How do you get a grip on a protein surface that is lined with carboxylates and offers only a little exposed hydrocarbon? That is the problem at this site on a phosphotyrosine protein phosphatase I domain-containing protein from Pseudomonadota. An acidic loop runs into an acidic helix, and any charged group that a binder covers needs a partner to make up for the water it loses.

Target sequence: MENIRNKAWRQAKRKNKETKKKQACYKKFVSEKNWKLMYLRSEKLKRAKQLGIDYPSKTLRQTLDSELPLEVRKVTNILFICSRNQWRSPTGEQVWRNHPEVSVRSAGTSPKARRTVTAKDIQWADVIFVMEEKHKSRLKAQFTRLLDYKDIHVLDIPDEYQYMDEELIEIMKQSVGGYLGIAEL

The binder is a 122-residue nanobody (VHH), numbered sequentially along the chain with no antibody numbering scheme.

Starting design: QVQLQESGGGLVQAGGSLRLSCAVSGSNFFMYSYGWYRQAPGKQREFVASITIIGKTEYRDSVKGRFTISRDNAKNTVYLQMNSLKPEDTAVYYCNAERRAASSGEIGDNYWGQGTQVTVSS

The two are predicted to dock like this:
């Protein structure tokens, strides 16, 4: 069965010349996944207004973004980094994966990580969240000039949590949401 | 790094209520578990209540059903609502913040406030 998000996105793509223009703008600002989520969110906002239902604003950024065309909203590319990419960084990715304002990846600094960080990951990221200061130091040693002007923030999350630990989930919601001024879904 | 300031203590008659507050300054309020402890003159400090990062609570048996700990991440404040107070609840009440160490085998962060006096008259 086709998922409601995929159907709605395909309908937007098949619309007239205005839809093609809007989609060209979206390639500049959103990943394909977050574009689908942003589109579905904008339809919910339209319906709420039609029904007289207040759709609660969660951040000033979301309030300002409501003045953009519904299909053209900025997406922040977030890269989560720990050593092995097994517990902490994949939890950050999972917590934020469906949020319409972000696009997420995770990687590790170790050659033995499940997924080792690449130069393409660094170039793609708008914000890099590392778990500990040592991860920041490793990235700077390996990717020097690619990190010039990159927003790198140390979350200071200890290596005591397994994947999707309840406390780690709450820490990821609060720390990332507070830093970016967004609320998790 | 983290500073804790208790308030809301005072003199109250038995059966009365008080609400203690612990204002937490510094970064990362949400990364700590918090607790309330108390110490009467000549006695050892004893556990009263705790609340984890995810809001799970624990209580000393003698205060269960009478005291409620809560945390407000938006206001960086921890509360202890104390109902049905008894003279044996008379003590200095301390707020505590604790989090796990970054490495196995290390002592984690542990901070204490200055305390607030609670006096329950019969």
């Amino acid at each position: 069965m086709e998922n409601i998000r995929n159907k709605a996105w395909r309908q937007a793509k098949r619309k007239n010349k205005e839809t093609k223009k809007k989609q060209a703008c979206y390639k500049k600002f959103v990943s394909e996944k977050n574009w689908k989520l942003m589109y579905l969110r904008s339809e919910k906002l339209k319906r709420a207004k039609q029904l007289g239902i207040d759709y609660p604003s969660k951040t000033l950024r979301q309030t300002l973004d409501s003045e953009l065309p519904l299909e053209v909203r900025k997406v922040t590319n977030i890269l989560f980094i720990c050593s092995r990419n097994q517990w902490r960084s994949p939890t950050g990715e999972q917590v934020w994966r469906n949020h319409p304002e972000v696009s997420v990846r995770s990687a590790g600094t170790s050659p033995k990580a499940r997924r080792t960080v690449t130069a393409k990951d660094i170039q793609w990221a708008d914000v890099i969240f590392v778990m500990e200061e040592k991860h920041k130091s490793r990235l700077k040693a390996q990717f020097t000039r690619l990190l010039d002007y990159k927003d790198i923030h140390v979350l200071d999350i200890p290596d005591e949590y397994q994947y999707m630990d309840e406390e780690l989930i709450e820490i990821m919601k609060q720390s990332v949401g507070g830093y970016l001024g967004i609320a998790e879904l | 790094q983290v500073q804790l300031q208790e308030s809301g203590g005072g003199l109250v008659q038995a059966g009365g209520s008080l609400r203690l507050s612990c204002a937490v300054s510094g970064s990362n309020f949400f990364m700590y578990s918090y607790g309330w402890y108390r110490q009467a003159p000549g006695k050892q400090r004893e556990f009263v209540a705790s609340i984890t990062i995810i809001g799970k609570t624990e209580y000393r048996d003698s205060v269960k059903g009478r005291f409620t700990i809560s945390r407000d991440n938006a206001k960086n404040t921890v509360y202890l609502q104390m109902n049905s107070l008894k003279p044996e609840d008379t003590a200095v009440y301390y707020c505590n913040a604790e989090r796990r160490a970054a490495s196995s085998g290390e002592i984690g962060d542990n901070y204490w406030g200055q305390g607030t006096q609670v006096t329950v008259s019969s």

All structures here are modelled, and every verdict on binding is a prediction drawn from them, not a measurement.

At the start, the binder's CDR1 rests F30 on target Q174 and S175, and M31 on target I157 and I171. In CDR2, I53 and I54 lie along the target helix between E166 and I171. CDR3 supplies salt bridges, from R99 to target D156 and from R100 to target E167. Each mutant is compared with the parent, meaning the best design up to that point. All changes are in the binder.

The first mutant combines F30Y, I53N, A101Q and A102V. In the parent, F30 lies on target Q174 and S175, I53 covers E167, E170 and I171, and the CDR3 alanines graze the P158 to E160 loop. For this set, the model expects binding to fall sharply. It finds no reliable pose, so there are no new contacts to read. Making both helix-facing side chains more polar may be costly, but no single change can be blamed.

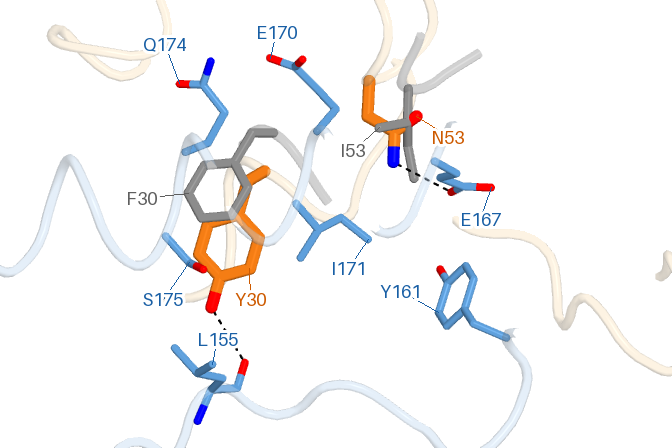
F30Y and I53N near target E167, E170, I171, Q174 and S175, with old side chains in gray, new ones in orange and target residues in blue. In every panel, a dashed line is a polar contact in that particular model; only those that persist from model to model count as bonds in the text.

Next come F30W, I53V, I54A and R99G. Besides altering F30 and I53, this replaces I54, which sits against target E166 and E167, and R99, which pairs with D156 and hydrogen-bonds to its backbone. For this variant, predicted binding deteriorates badly, and the complex cannot be placed with confidence. Valine and alanine offer less surface for packing and glycine cannot form a salt bridge, so several losses plausibly add up.

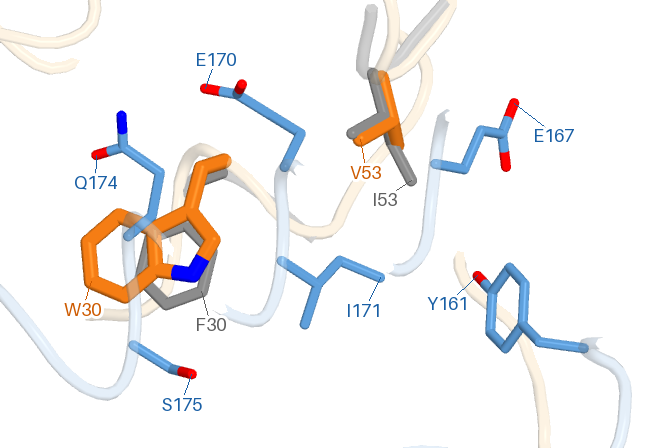
F30W and I53V, overlaid on the parent's pose, near target E167, E170, I171, Q174 and S175.

F30M with T52H replaces the ring over target Q174 and S175, along with a CDR2 threonine that just brushes E167. The predicted outcome is a large loss of affinity, with no trustworthy pose. Methionine is hydrophobic but lacks a flat, rigid face, which may matter here, though the bulkier histidine could also be responsible.

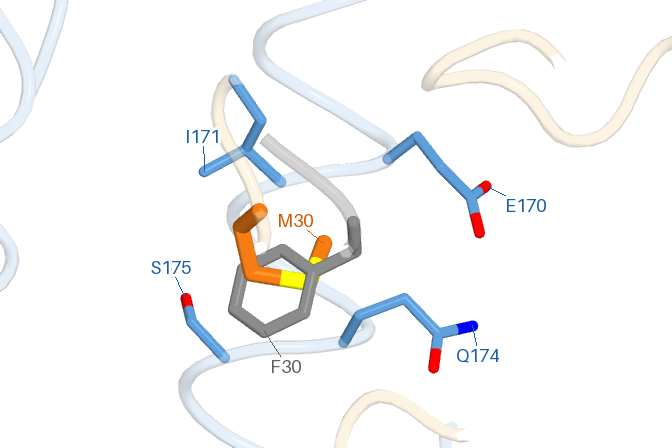
F30M beside target E170, I171, Q174 and S175.

T52I with A102G involves only light contacts, those of T52 with target E167 and of A102 with P158 and D159. Put simply, the pair is predicted to make this binder stick much less tightly. No convincing complex emerges, and such slight contacts do not explain why. An effect on the shape or flexibility of the binder's loops is one guess.

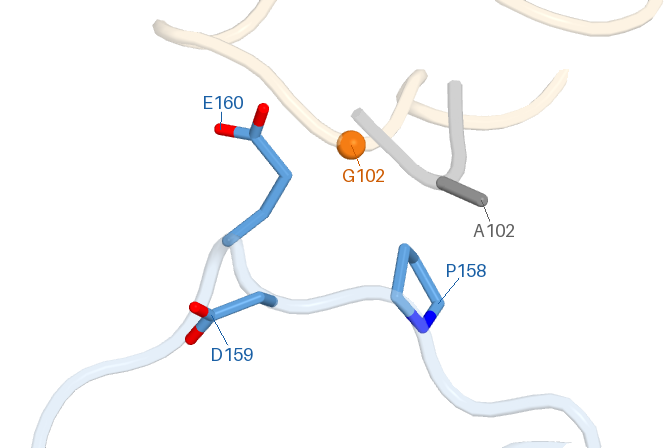
A102G beside target P158, D159 and E160.

Another mutant carries F30M, T52I, I54V and R100K. The first three positions face the target helix, while R100 bridges to E167, lies against E160 and Y161, and hydrogen-bonds to the E160 backbone. Here the model expects binding to drop steeply, and it gives no dependable pose. Lysine keeps the charge but not arginine's broad hydrogen-bonding head. However, F30M and T52I have each appeared in a poor mutant already, so this says little about R100K or I54V.

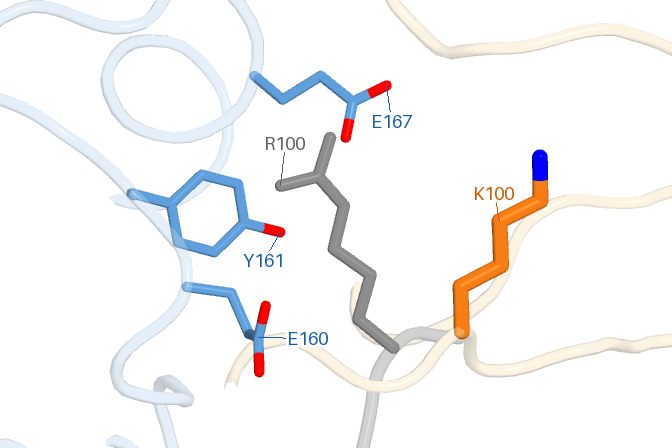
R100K, overlaid on the parent's pose, near target E160, Y161 and E167.

Now take M31K, A101F, A102S and E106R. M31 rests on target I157 and I171, the alanines skim the P158 to E160 loop, and E106 has no persistent contact. For this variant, binding to the target is predicted to improve, and it becomes the parent with all four changes.

K31 still touches target I171 and now hydrogen-bonds to the backbone of L155 and D156. Lysine suits such a spot, having a hydrocarbon stem for packing and an amine for backbone carbonyls. F101 settles against E160 and Y161, while S102 and R106 only graze P158 and E160, respectively. The added positive charge probably also helps on this acidic surface. These gains seem to outweigh the loss of the R99 salt bridge to D156 and of R100's contacts with Y161 and the E160 backbone, but the credit belongs to the group.

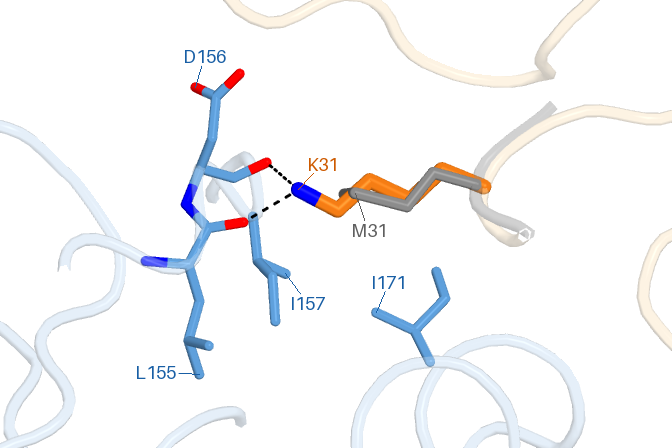
M31K beside target L155, D156, I157 and I171.

F30Q is a single change, at a ring that in this parent covers target I171 as well as Q174 and S175. The predicted outcome is a major loss of affinity, and the model no longer settles on a pose. This time position 30 is isolated as the cause. A flexible, polar amide is probably a poor substitute for a phenyl ring lying on the helix.

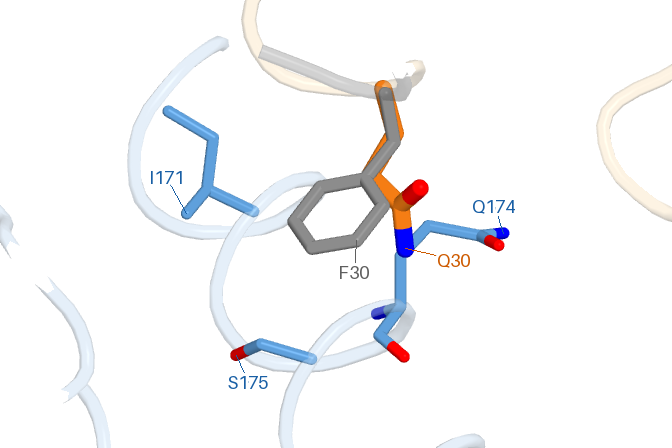
F30Q, overlaid on the parent's pose, near target I171, Q174 and S175.

F30L with S102R changes that same ring and a serine in light contact with target P158. In plain terms, the modelled binder sticks less tightly. L30 keeps Q174 and S175 but no longer reaches I171. R102 lies against Y161 and forms salt bridges with D165 and E167. Meanwhile, the binder's K31 loses I171, its N73 loses Q174, and its R100 loses the bridge to E167. The new arginine may largely be taking over R100's job while the packing on the helix thins out.

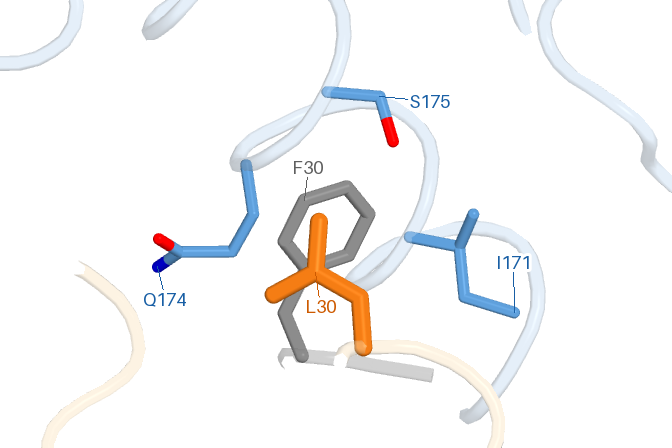
F30L beside target I171, Q174 and S175.

Then F30L is paired with I54V, so the ring on target I171, Q174 and S175 changes together with an isoleucine resting on E166. The model expects binding to fall a long way and offers no credible pose. Trimming hydrophobic side chains at both ends of the helix contact may leave too little to hold it, although neither change is tested alone.

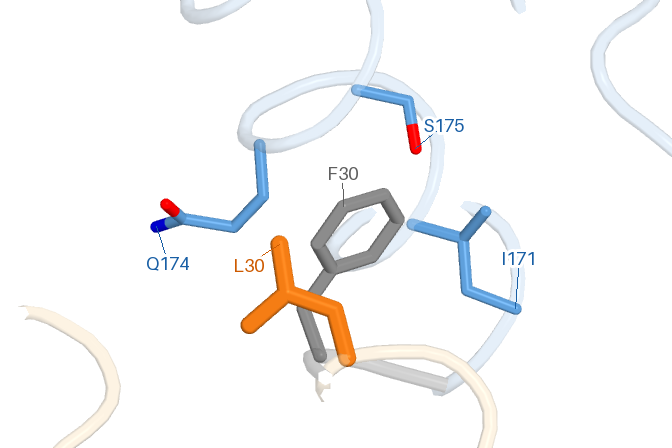
F30L near target I171, Q174 and S175.

The following mutant has F30Y, I54V, R100Q and R106Y. F30 and I54 sit on the helix as before, R100 bridges to target D165 and E167, and R106 brushes E160. For this variant, computed binding deteriorates severely, with no reliable placement. Removing two positive charges next to an acidic patch is a likely contributor, and tyrosine at position 30 remains a suspect too.

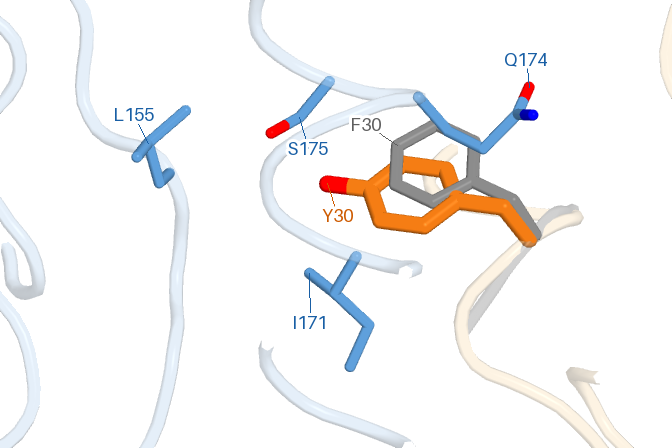
F30Y, overlaid on the parent's pose, near target L155, I171, Q174 and S175.

F30E with K31V alters the CDR1 pair that shares target I171, with F30 also on Q174 and S175, and K31 bonded to the L155 and D156 backbone. The prediction is a large loss of affinity, and the pose is left uncertain. Glutamate brings negative charge to an already negative site, and valine's side chain cannot donate lysine's hydrogen bonds, so both may hurt.

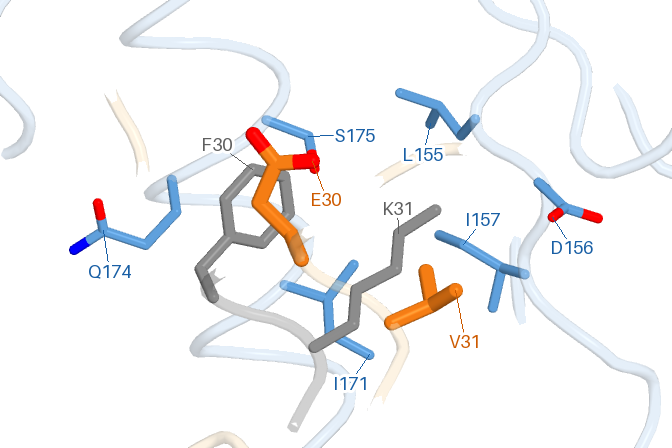
K31V and F30E near target L155, D156, I157, I171, Q174 and S175.

I54V with G108L changes the isoleucine on target E166 and a CDR3 glycine with no lasting target contact. Put simply, the pair is predicted to make the binder stick more tightly, and both changes pass into the new parent. V54 touches E166 and E167, while L108 makes no consistent contact. Elsewhere, R99 regains its salt bridge and backbone hydrogen bond to D156, S104 hydrogen-bonds to E160, and R100 loses its bridge to E167. Leucine might restrain CDR3, or valine might let the helix sit differently. Either way, the earlier poor mutants containing I54V did not show that valine is unsuitable here.

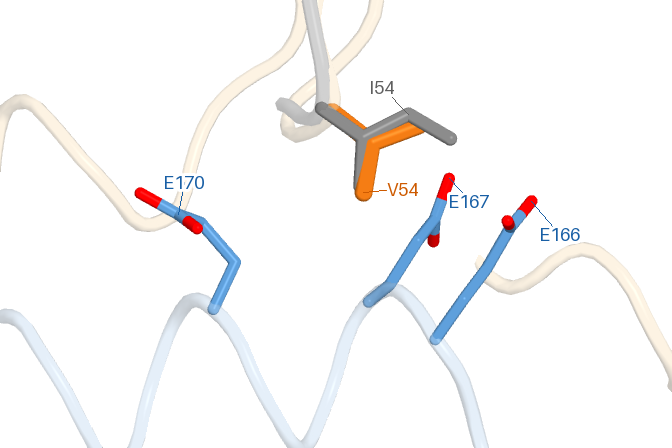
I54V beside target E166, E167 and E170.

N110S, on its own, replaces a CDR3 residue that has no regular contact with the target. The model expects binding to rise, so this change is carried forward too. S110 has no regular contact either, which leaves the gain unexplained by the interface. An indirect effect on the loop is possible.

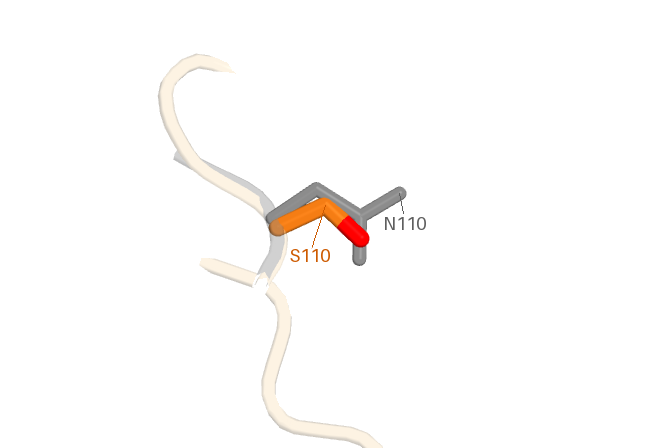
N110S, with no target residue close enough to be drawn.

F101N removes a ring that now lies across target P158, E160 and Y161. For this variant, predicted binding to the target worsens greatly. N101 hydrogen-bonds to E160 and S102 gains a bond to the E160 backbone, but the ring's packing is gone, as are the bonds from S102 to E167 and from S104 to E160. Because this is a single change, it is good evidence that the site prefers an aromatic face to a small amide, probably because proline and tyrosine both pack well against rings.

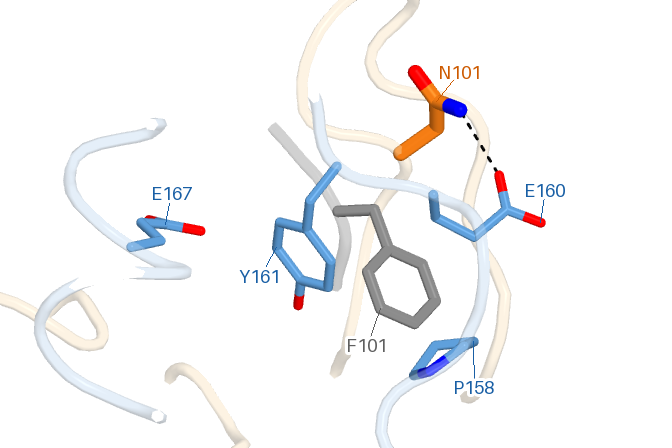
F101N beside target P158, E160, Y161 and E167.

K31L with V54I replaces the lysine that touches target I171 and bonds to the L155 and D156 backbone, and reverts the valine on E166 and E167. The predicted outcome is a loss of affinity. L31 keeps I171 but makes no hydrogen bonds to that backbone, while I54 touches the same glutamates as valine did. The binder's K56 also loses a salt bridge to E166, and S104 its bond to E160. The missing amine is a reasonable explanation, though V54I may share the blame.

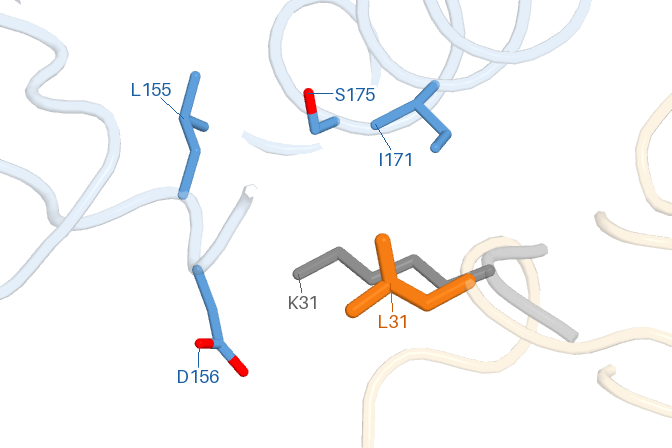
K31L beside target L155, D156, I171 and S175.

F30V, V54Q, R100E and S102T arrive together. In the parent, F30 covers target I171, Q174 and S175, V54 rests on E166 and E167, R100 grazes E167, and S102 hydrogen-bonds to it. In short, this binder is predicted to stick far less tightly, and no well-defined complex results. Losing the ring and putting a carboxylate near E167 are both plausible causes.

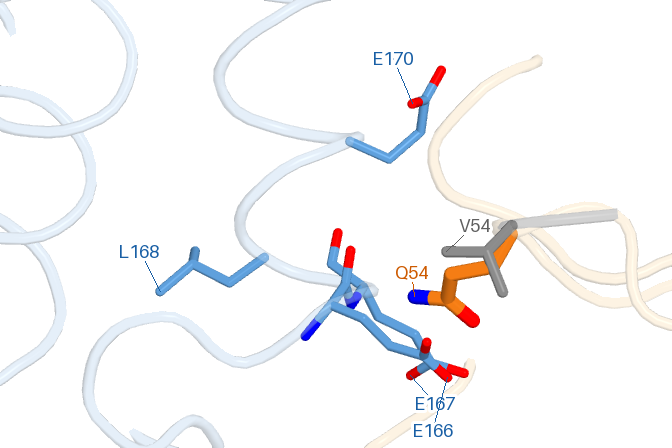
V54Q, overlaid on the parent's pose, near target E166, E167, L168 and E170.

The best design overall is therefore the parent produced by N110S, which carries M31K, I54V, A101F, A102S, E106R, G108L and N110S. It is predicted to bind far better than the start, although the modelled interface is only moderately confident.

Final design: QVQLQESGGGLVQAGGSLRLSCAVSGSNFFKYSYGWYRQAPGKQREFVASITIVGKTEYRDSVKGRFTISRDNAKNTVYLQMNSLKPEDTAVYYCNAERRFSSSGRILDSYWGQGTQVTVSS

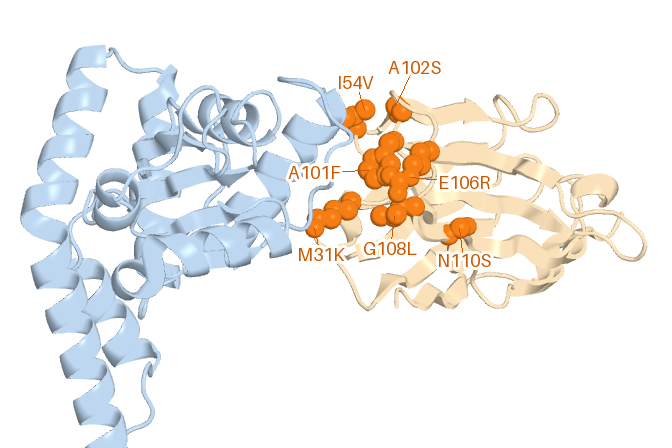
The whole final complex, with the target in pale blue, the binder in pale orange and side chains that differ from the start as orange spheres.

So what does this target want? The predictions favor a phenylalanine at binder position 30, over target I171, Q174 and S175, and another at 101, over P158, E160 and Y161. These have the firmest support, since each is tested by a single change, and every mutant that replaces F30 fares worse. With less direct evidence, they favor lysine at 31 for the L155 and D156 backbone, and the aliphatic I53 and V54 along the helix.

Around that packing, the best model gives the acids positive or hydroxyl partners. The binder's R99 meets D156, K56 meets E166, R106 and S104 meet E160, S103 bonds to the E160 backbone, and S102 meets E167. L108 and S110 are worth keeping despite making no steady contact. The predictions argue against trading either ring for a polar side chain and, more tentatively, against adding acidic residues, stripping positive charge or altering T52. A new salt bridge or hydrogen bond is not enough by itself, since the mutants here that gain one while losing ring packing are predicted to bind more weakly.